# Mutating a minibinder against an RHS repeat protein

The target is an RHS repeat protein from Geobacteraceae.

Target sequence: MTNAFGEATSFTYDAAGNLTRVTVPAGASTTYSYDAVGNMTSQTDPSGAVTRFRYDAKNRLVAVTDPAENTTTYAYDLNDNRTSTTDANGRTTTSAYNSKGQLIKTIDALGNVTTYAYGGTGCGGGSGKLTSLTDANGNSTTYQRRQGGLDTERYPAAEGILRL

Starting binder: DSSREENARAARALYKILRANPGDEIAYFRFREILARAPDNPEILEYLDLAQQAFQRGNDSQGAEYLEEILEAIR

Predicted starting complex, target first:
Amino acid sequence: MTNAFGEATSFTYDAAGNLTRVTVPAGASTTYSYDAVGNMTSQTDPSGAVTRFRYDAKNRLVAVTDPAENTTTYAYDLNDNRTSTTDANGRTTTSAYNSKGQLIKTIDALGNVTTYAYGGTGCGGGSGKLTSLTDANGNSTTYQRRQGGLDTERYPAAEGILRL
Amino acid sequence: DSSREENARAARALYKILRANPGDEIAYFRFREILARAPDNPEILEYLDLAQQAFQRGNDSQGAEYLEEILEAIR
Repeated sequence: MTNAFGEATSFTYDAAGNLTRVTVPAGASTTYSYDAVGNMTSQTDPSGAVTRFRYDAKNRLVAVTDPAENTTTYAYDLNDNRTSTTDANGRTTTSAYNSKGQLIKTIDALGNVTTYAYGGTGCGGGSGKLTSLTDANGNSTTYQRRQGGLDTERYPAAEGILRL
Repeated sequence: DSSREENARAARALYKILRANPGDEIAYFRFREILARAPDNPEILEYLDLAQQAFQRGNDSQGAEYLEEILEAIR
């Protein structure tokens, strides 16, 4: 990738193959640090602001601490689905999953429920892709296949199709 | 060629970064720059937008699925 002066974005890797630095043509760099098993443990932006990442013994991301020292934490079920996210103010969003590991519901700290639906509920061989979401006010966003595409089941419909 | 292979390597590394930090706007921008060089397939850029939206809603598994389909498409 090059800018108008022929300068290119560069990517630097360590001996283990981890990406340790991205430098844009203007010379600004973002750097990344890793633990011995390859989990990304920190990210430093061009201003020097550091975000830190912590993992459990199963190498699942359990905490992210931003440069202002705000920490978000995550919990998981036995199938490694992320069942909760708790922000730095102690506000928790919980999540439920179907047997395929797809997210079907979230409940935020205020009790607002969002539900998600996936194809494959009818005959015709749906792909299991997201087909709609419904917010706490009952408003739905519907996703539709595109005709003639490589995989027409992968693209959502426009947001405005919710009009009745 | 070697340019295509370098782009695929960078995309796999950016995938790993976005799986840990899905709010990394720089990583999304770099990913878009790589995809802009892909064969004329504008649908791939929509997948990156869908991944970002999925992650913003906390749907980590759906976000990952969109990114993985991008990686498969540019292999």

Every structure and binding outcome described here was predicted by computer, and none was measured.

1. S3R + A13D + D24S + R37Q changed the starting binder, in which Ala13 rested against target Leu19, Asp24 hydrogen-bonded to target Gln43, Arg37 lay against target Met1, and Ser3 had no lasting contact. Predicted affinity fell sharply, and the mutations were dropped. No reliable complex emerged, so the cause was uncertain, though a charge beside Leu19 and a disrupted bond to Gln43 were both plausible.

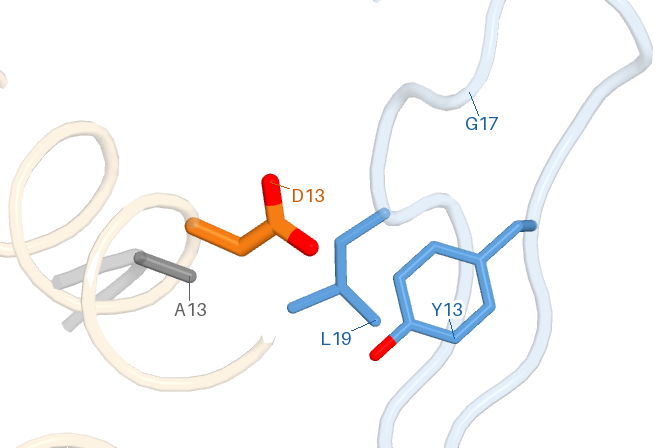
A13D near target Tyr13, Gly17 and Leu19, with the old side chain gray, the new one orange and target residues blue. These views use one predicted model apiece and draw its polar contacts as dashes; some don't hold up in repeat predictions, and the text doesn't count them.

2. Q56R replaced a helix 3 glutamine that made no stable contact with the target. The design ranked lower than the start. Arginine found no partner either, while the binder shifted and lost contacts with target Val22 and Leu133, suggesting an indirect effect.

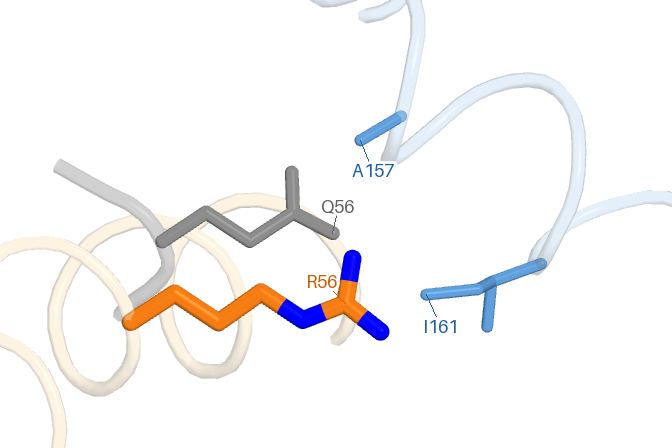
Q56R, with target Ala157 and Ile161.

3. I17A + A20S + N21D + R30M altered helices 1 and 2 and the loop between them. Binder Ile17 had nestled among target Leu19, Tyr32 and Met40. Binder Ala20 and Asn21 met target Phe53, the latter also bonding to target Gln43, and binder Arg30 reached target Thr9 and Val22. This design ranked far lower and could not be placed with confidence. Shrinking Ile17 may have emptied a hydrophobic patch, but its effect was not isolated.

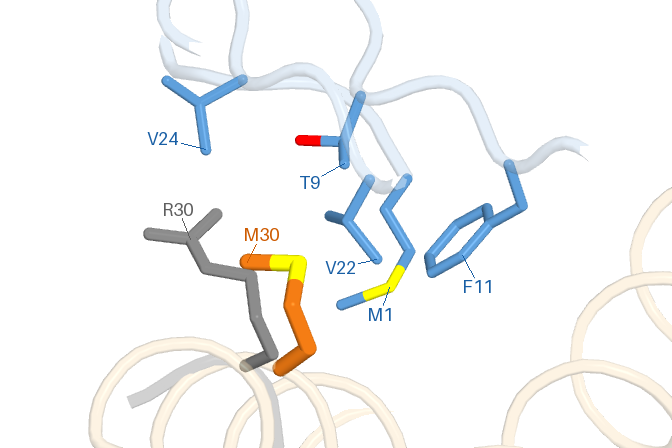
R30M among target Met1, Thr9, Phe11, Val22 and Val24.

4. R30V removed the helix 2 arginine that hydrogen-bonded to target Thr9 and stretched across it and Val22. Predicted affinity rose, making this the running best. Valine sat against target Thr9 and Phe11, and binder Arg37 gained a bond to the backbone of target Thr2, although binder Lys16 lost its hydrogen bonds. This largely nonpolar stretch of sheet probably suited a hydrophobic side chain better than a charged one.

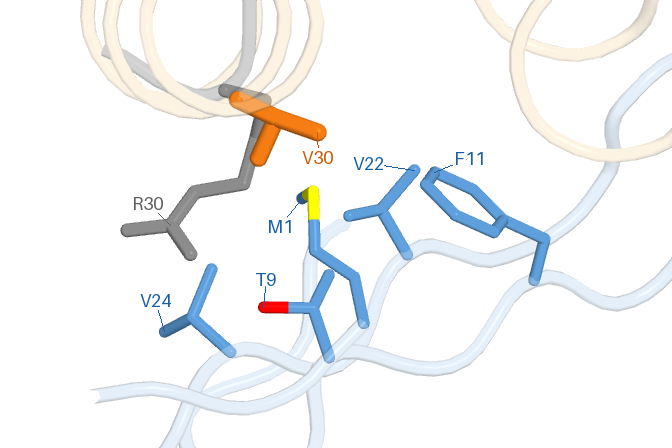
R30V, with target Thr9, Phe11 and Val22 among its neighbours.

5. F29D + G58Q replaced binder Phe29, which grazed target Val24, and the loop residue Gly58, which grazed target Leu103. The pair ranked lower than the running best. Asp29 made no lasting contact, while Gln58 hydrogen-bonded to target Arg82 in a shifted complex that lacked the salt bridge between Arg82 and binder Asp60. Trading an aromatic ring for a charge near Val24 may have been costly.

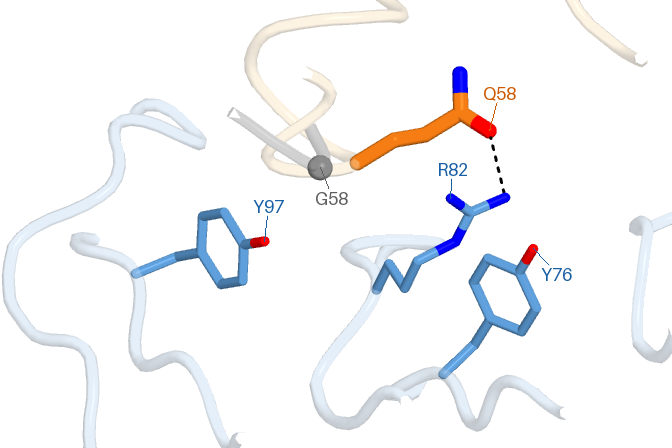
G58Q near target Tyr76, Arg82 and Tyr97, with the old binder overlaid on the new pose.

6. A20G + I26L changed binder Ala20, which lightly touched target Met40, Phe53, Tyr55 and Leu61, and binder Ile26, which leaned on target Thr30 and Pro46. Predicted affinity fell steeply. Gly20 kept only faint contact with Phe53 and Leu61, and Leu26 settled against target Val24 and Thr30. Glycine was a plausible cause, since it removes a methyl group from the interface and tends to destabilize helices.

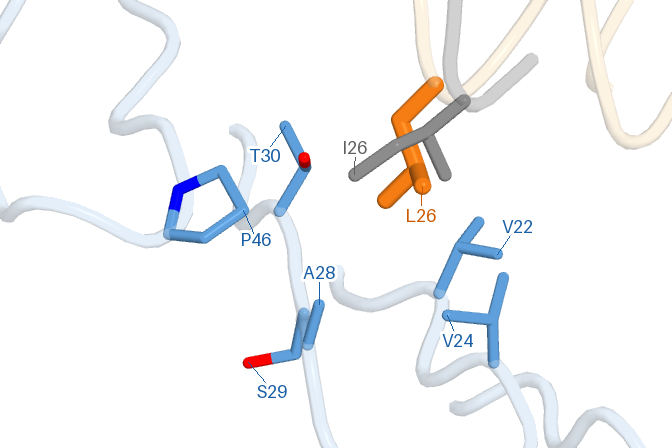
I26L beside target Val22, Val24, Thr30 and Pro46.

7. In R9H + K16V + E46L + E69D, the outgoing Arg9 lay along target Tyr13, Glu46 brushed target Arg154, Glu69 formed a salt bridge with target Lys129, and Lys16 had no steady partner. The result ranked far lower. His9 retained Tyr13 and bonded to the backbone of target Gly17, but Val16 and Leu46 made only glancing contacts. The shorter Asp69 lost the salt bridge, and the binder shifted, separating its Ala10 from target Phe11. These losses may have outweighed the new bonds.

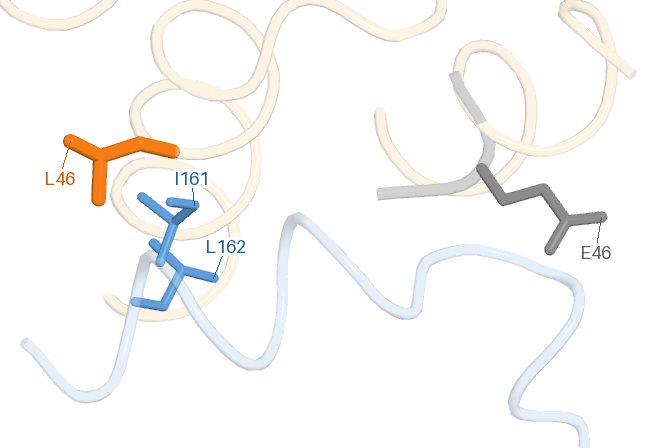
E46L near target Ile161 and Leu162, with the old binder overlaid on the new pose.

8. I26E + N41D + Q52R + L71E replaced binder Ile26, seated against target Thr30 and Pro46, along with residues that had no stable target contact. A large fall in predicted affinity followed. Glu26 hydrogen-bonded to Thr30, but the binder moved and lost its salt bridge to target Arg82. A carboxylate may have been poorly suited to the mostly nonpolar surroundings of position 26, and L71E could have disturbed the binder's own fold.

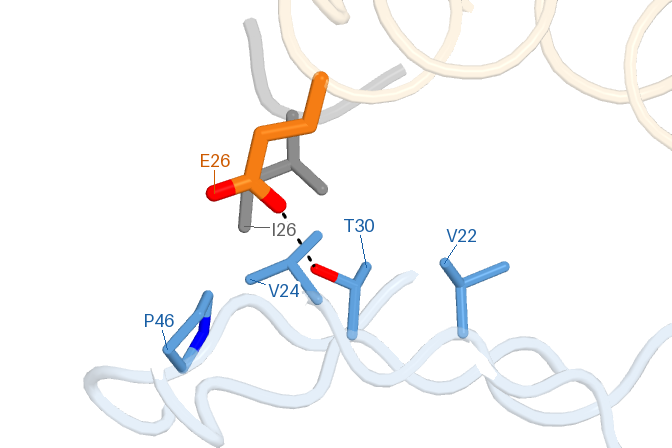
I26E, with target Val22, Val24, Thr30 and Pro46.

9. I26L + D60E exchanged the same isoleucine and lengthened Asp60, the helix 4 residue salt-bridged to target Arg82. The design ranked higher and became the running best, carrying both mutations alongside R30V. Leu26 met target Val24 and Thr30, Glu60 lay against Arg82 without the salt bridge, and binder Lys16 regained its bond to the backbone of target Gly38. Neither mutation could be credited alone. Leu26 had made the same contacts in design 6, however, which pointed to A20G as the likelier problem there.

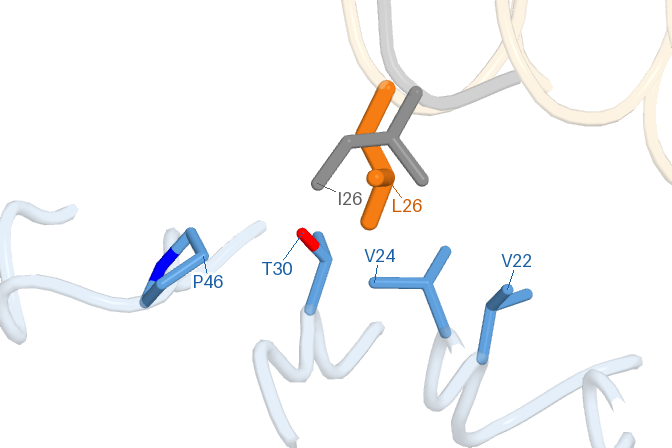
I26L among target Val22, Val24, Thr30 and Pro46.

10. R19K swapped a helix 1 arginine that only skimmed target Leu61. Predicted affinity was essentially unchanged, and the mutation was not kept. Lysine preserved the charge but made no lasting contact, so the touch on Leu61 probably contributed little.

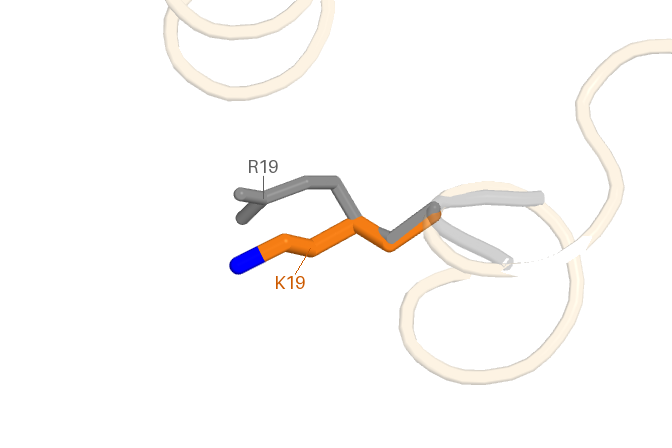
R19K, with no target residue close enough to be drawn.

11. L14R + E43W + Q53V + Y66K removed the salt bridge from binder Glu43 to target Arg146. Binder Leu14 had grazed target Leu19, binder Tyr66 had grazed target Leu130 and Tyr143, and binder Gln53 had no steady contact. The design ranked far lower, with no dependable binding arrangement. Either the missing bridge or the charges replacing hydrophobic side chains could have been responsible.

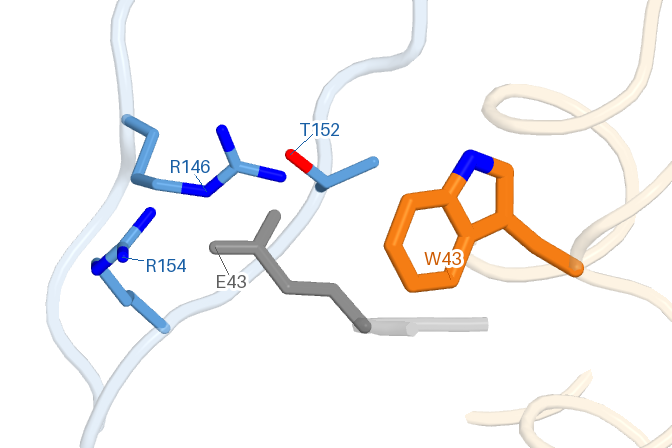
E43W near target Arg146, Thr152 and Arg154, with the variant overlaid on the earlier design's pose.

12. Y47Q replaced a helix 3 tyrosine in marginal contact with target Leu150. The design ranked about level with the running best, which stayed in place. Gln47 fitted more closely against Leu150, and nearby binder residues gained contacts with target Thr152 and Tyr143. The ring seemed dispensable, and the added contacts brought no evident benefit.

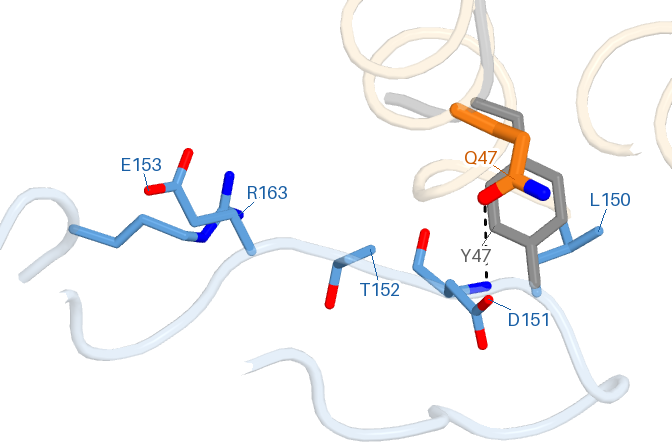
Y47Q beside target Leu150, Asp151, Thr152, Glu153 and Arg163.

13. A10L + G58Q enlarged binder Ala10, which sat against target Phe11, and binder Gly58, which brushed target Leu103. Predicted affinity held steady, and the pair was set aside. Leu10 stayed on Phe11 and Gln58 reached target Arg82. The binder shifted, gaining contact with target Val22 but losing contacts with target Thr9 and Leu133, so the effects may have cancelled.

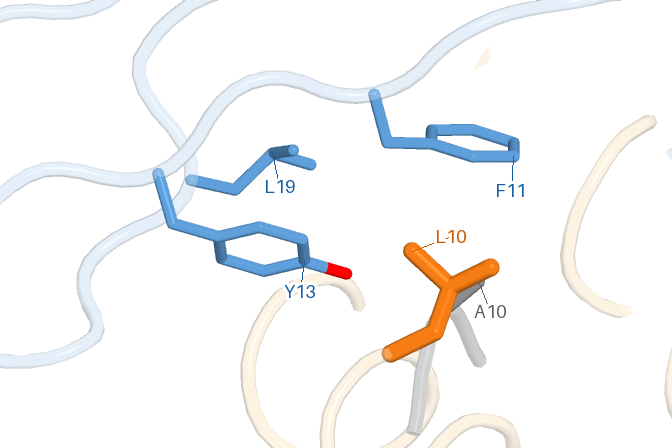
A10L, with target Phe11, Tyr13 and Leu19.

14. A10L + A13N + V30L + Q56R enlarged binder Ala10 at target Phe11, binder Ala13 at target Leu19, and binder Val30 at target Thr9 and Phe11, while Gln56 had no steady partner. Predicted affinity rose, and all four mutations entered the running best. In a shifted complex, Leu10 and Leu30 both met Phe11, and Leu30 also reached target Val22. Asn13 lay against target Asn18 and Leu19 and hydrogen-bonded to the target backbone at Gly17 and Leu19. Arg56 remained unpartnered. Fuller hydrophobic coverage and the backbone bonds were likely contributors, though neither was isolated. Unlike the aspartate in design 1, asparagine is neutral and can donate hydrogen bonds as well as accept them.

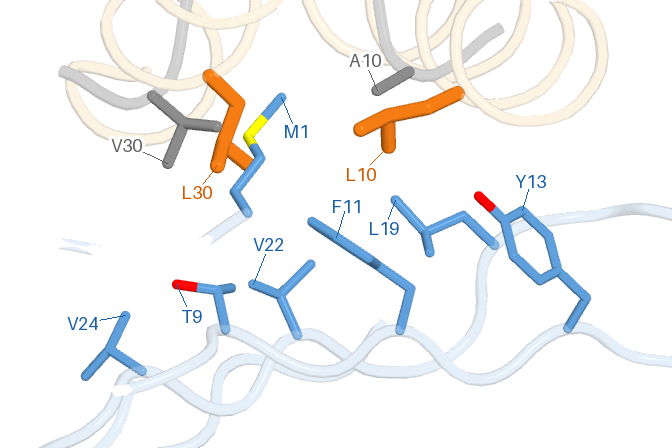
V30L + A10L among target Thr9, Phe11, Tyr13, Leu19 and Val22.

15. G58Q + N59G altered the binder loop in which Gly58 now had no stable contact and Asn59 rested on target Leu103. The ranking hardly moved, and the running best was retained. Gln58 lay against target Arg82, and the Gly59 backbone bonded to target Tyr97. The binder shifted and its Glu46 lost a salt bridge to target Arg154, perhaps offsetting those gains.

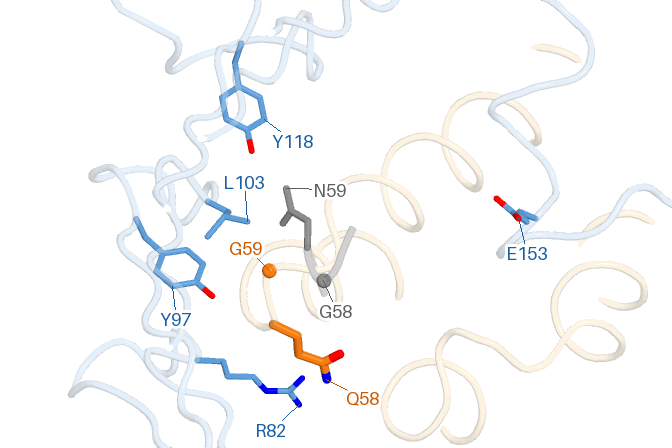
N59G + G58Q near target Arg82, Tyr97, Leu103 and Tyr118.

16. A20I + D24V + E46T + N59T changed binder residues that all had partners: Ala20 touched target Phe53, Asp24 bonded to target Gln43, Glu46 paired with target Arg154, and Asn59 met target Leu103. Predicted affinity fell a long way, and no trustworthy complex was obtained. Isoleucine may have been too bulky beside Phe53, and valine's side chain could not bond to Gln43, but the individual costs remained unknown.

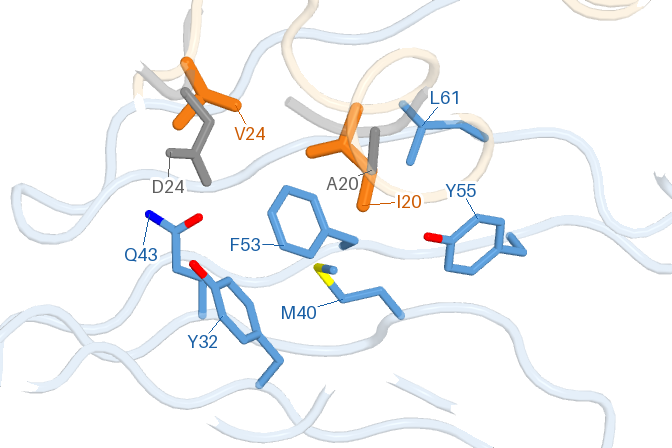
A20I + D24V, with target Tyr32, Met40, Gln43 and Phe53.

17. D24S shortened the binder's loop aspartate that hydrogen-bonded to target Gln43. On its own, this mutation ranked far lower. Serine scarcely reached Gln43, and the binder moved, parting its Leu30 from target Val22 and its Ile34 from target Met1. Asp24 therefore appeared to hold the wider interface in position, and its loss may also have hurt designs 1 and 16.

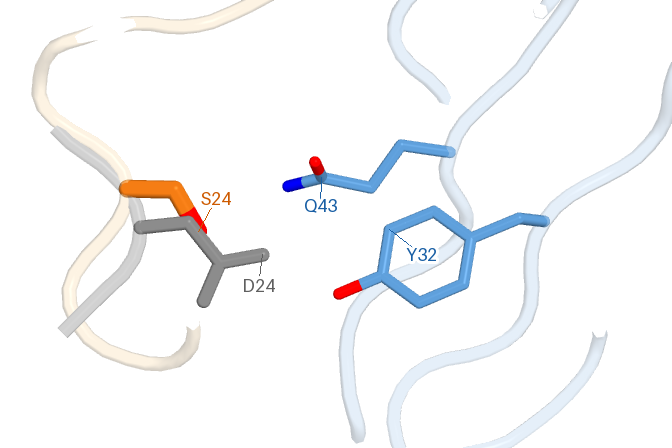
D24S beside target Tyr32 and Gln43.

18. G58Q alone added a side chain where the binder's glycine had no lasting contact. Predicted affinity stayed about the same, so glycine remained. Gln58 hydrogen-bonded to target Arg82, but binder Glu60 lost its contact there and binder Glu46 lost its salt bridge, apparently an even trade. This also made F29D the likelier liability in design 5, although that design had a different background.

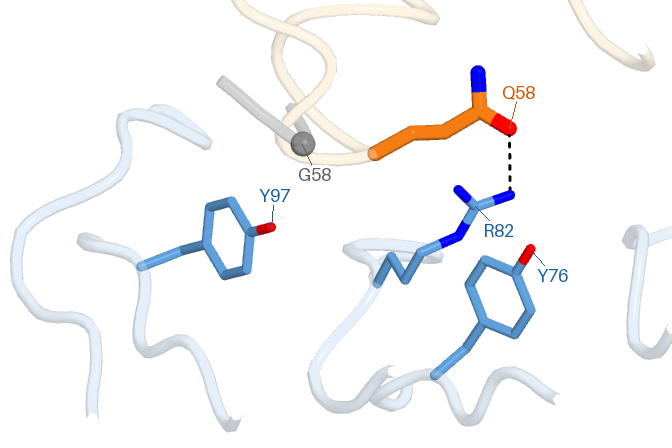
G58Q with target Tyr76, Arg82 and Tyr97, the old binder overlaid on the new pose.

The overall best was design 14, which ranked far higher than the start and differed from it by A10L + A13N + I26L + R30L + Q56R + D60E. Its interface was predicted with confidence.

Final binder: DSSREENARLARNLYKILRANPGDELAYFLFREILARAPDNPEILEYLDLAQQAFRRGNESQGAEYLEEILEAIR

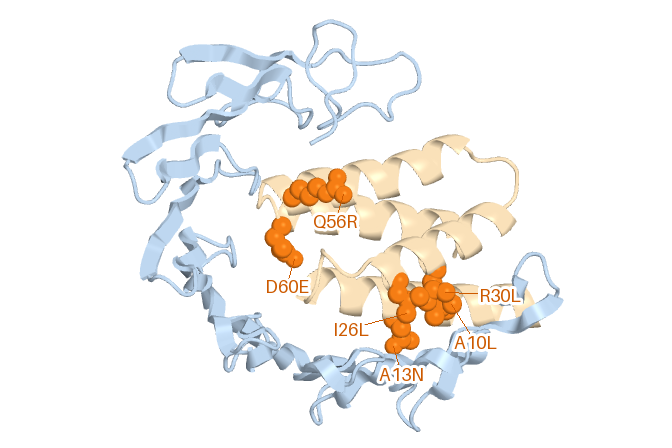
The whole final complex, with the target pale blue, the binder pale orange and side chains that differ from the start as orange spheres.

The predictions favored hydrophobic side chains from helices 1 and 2 over the target's sheet. The clearest evidence came at binder position 30, where valine alone improved on arginine. In the best design, binder Leu10, Leu26 and Leu30 together covered target Phe11 and Val22, binder Ile17 met target Tyr32 and Met40, and the binder's small Ala20 fitted against target Phe53.

Around this patch, the predictions favored well-placed polar groups, above all binder Asp24 bonding to target Gln43. Binder Asn21 shared that partner, and binder Asn13 bonded to the target backbone. Farther along, binder Glu46, Arg57, Asn59 and Glu60 met target Arg154, Leu133, Leu103 and Arg82, respectively, while extra contacts from binder positions 47 and 58 brought no predicted gain.

The change most clearly disfavored was shortening binder Asp24 to serine. On weaker evidence from combined mutations, the predictions also argued against glycine or a bulky residue at binder position 20, shrinking Ile17, acids at positions 13, 26 or 29, and giving up the salt bridges made by the binder's glutamates.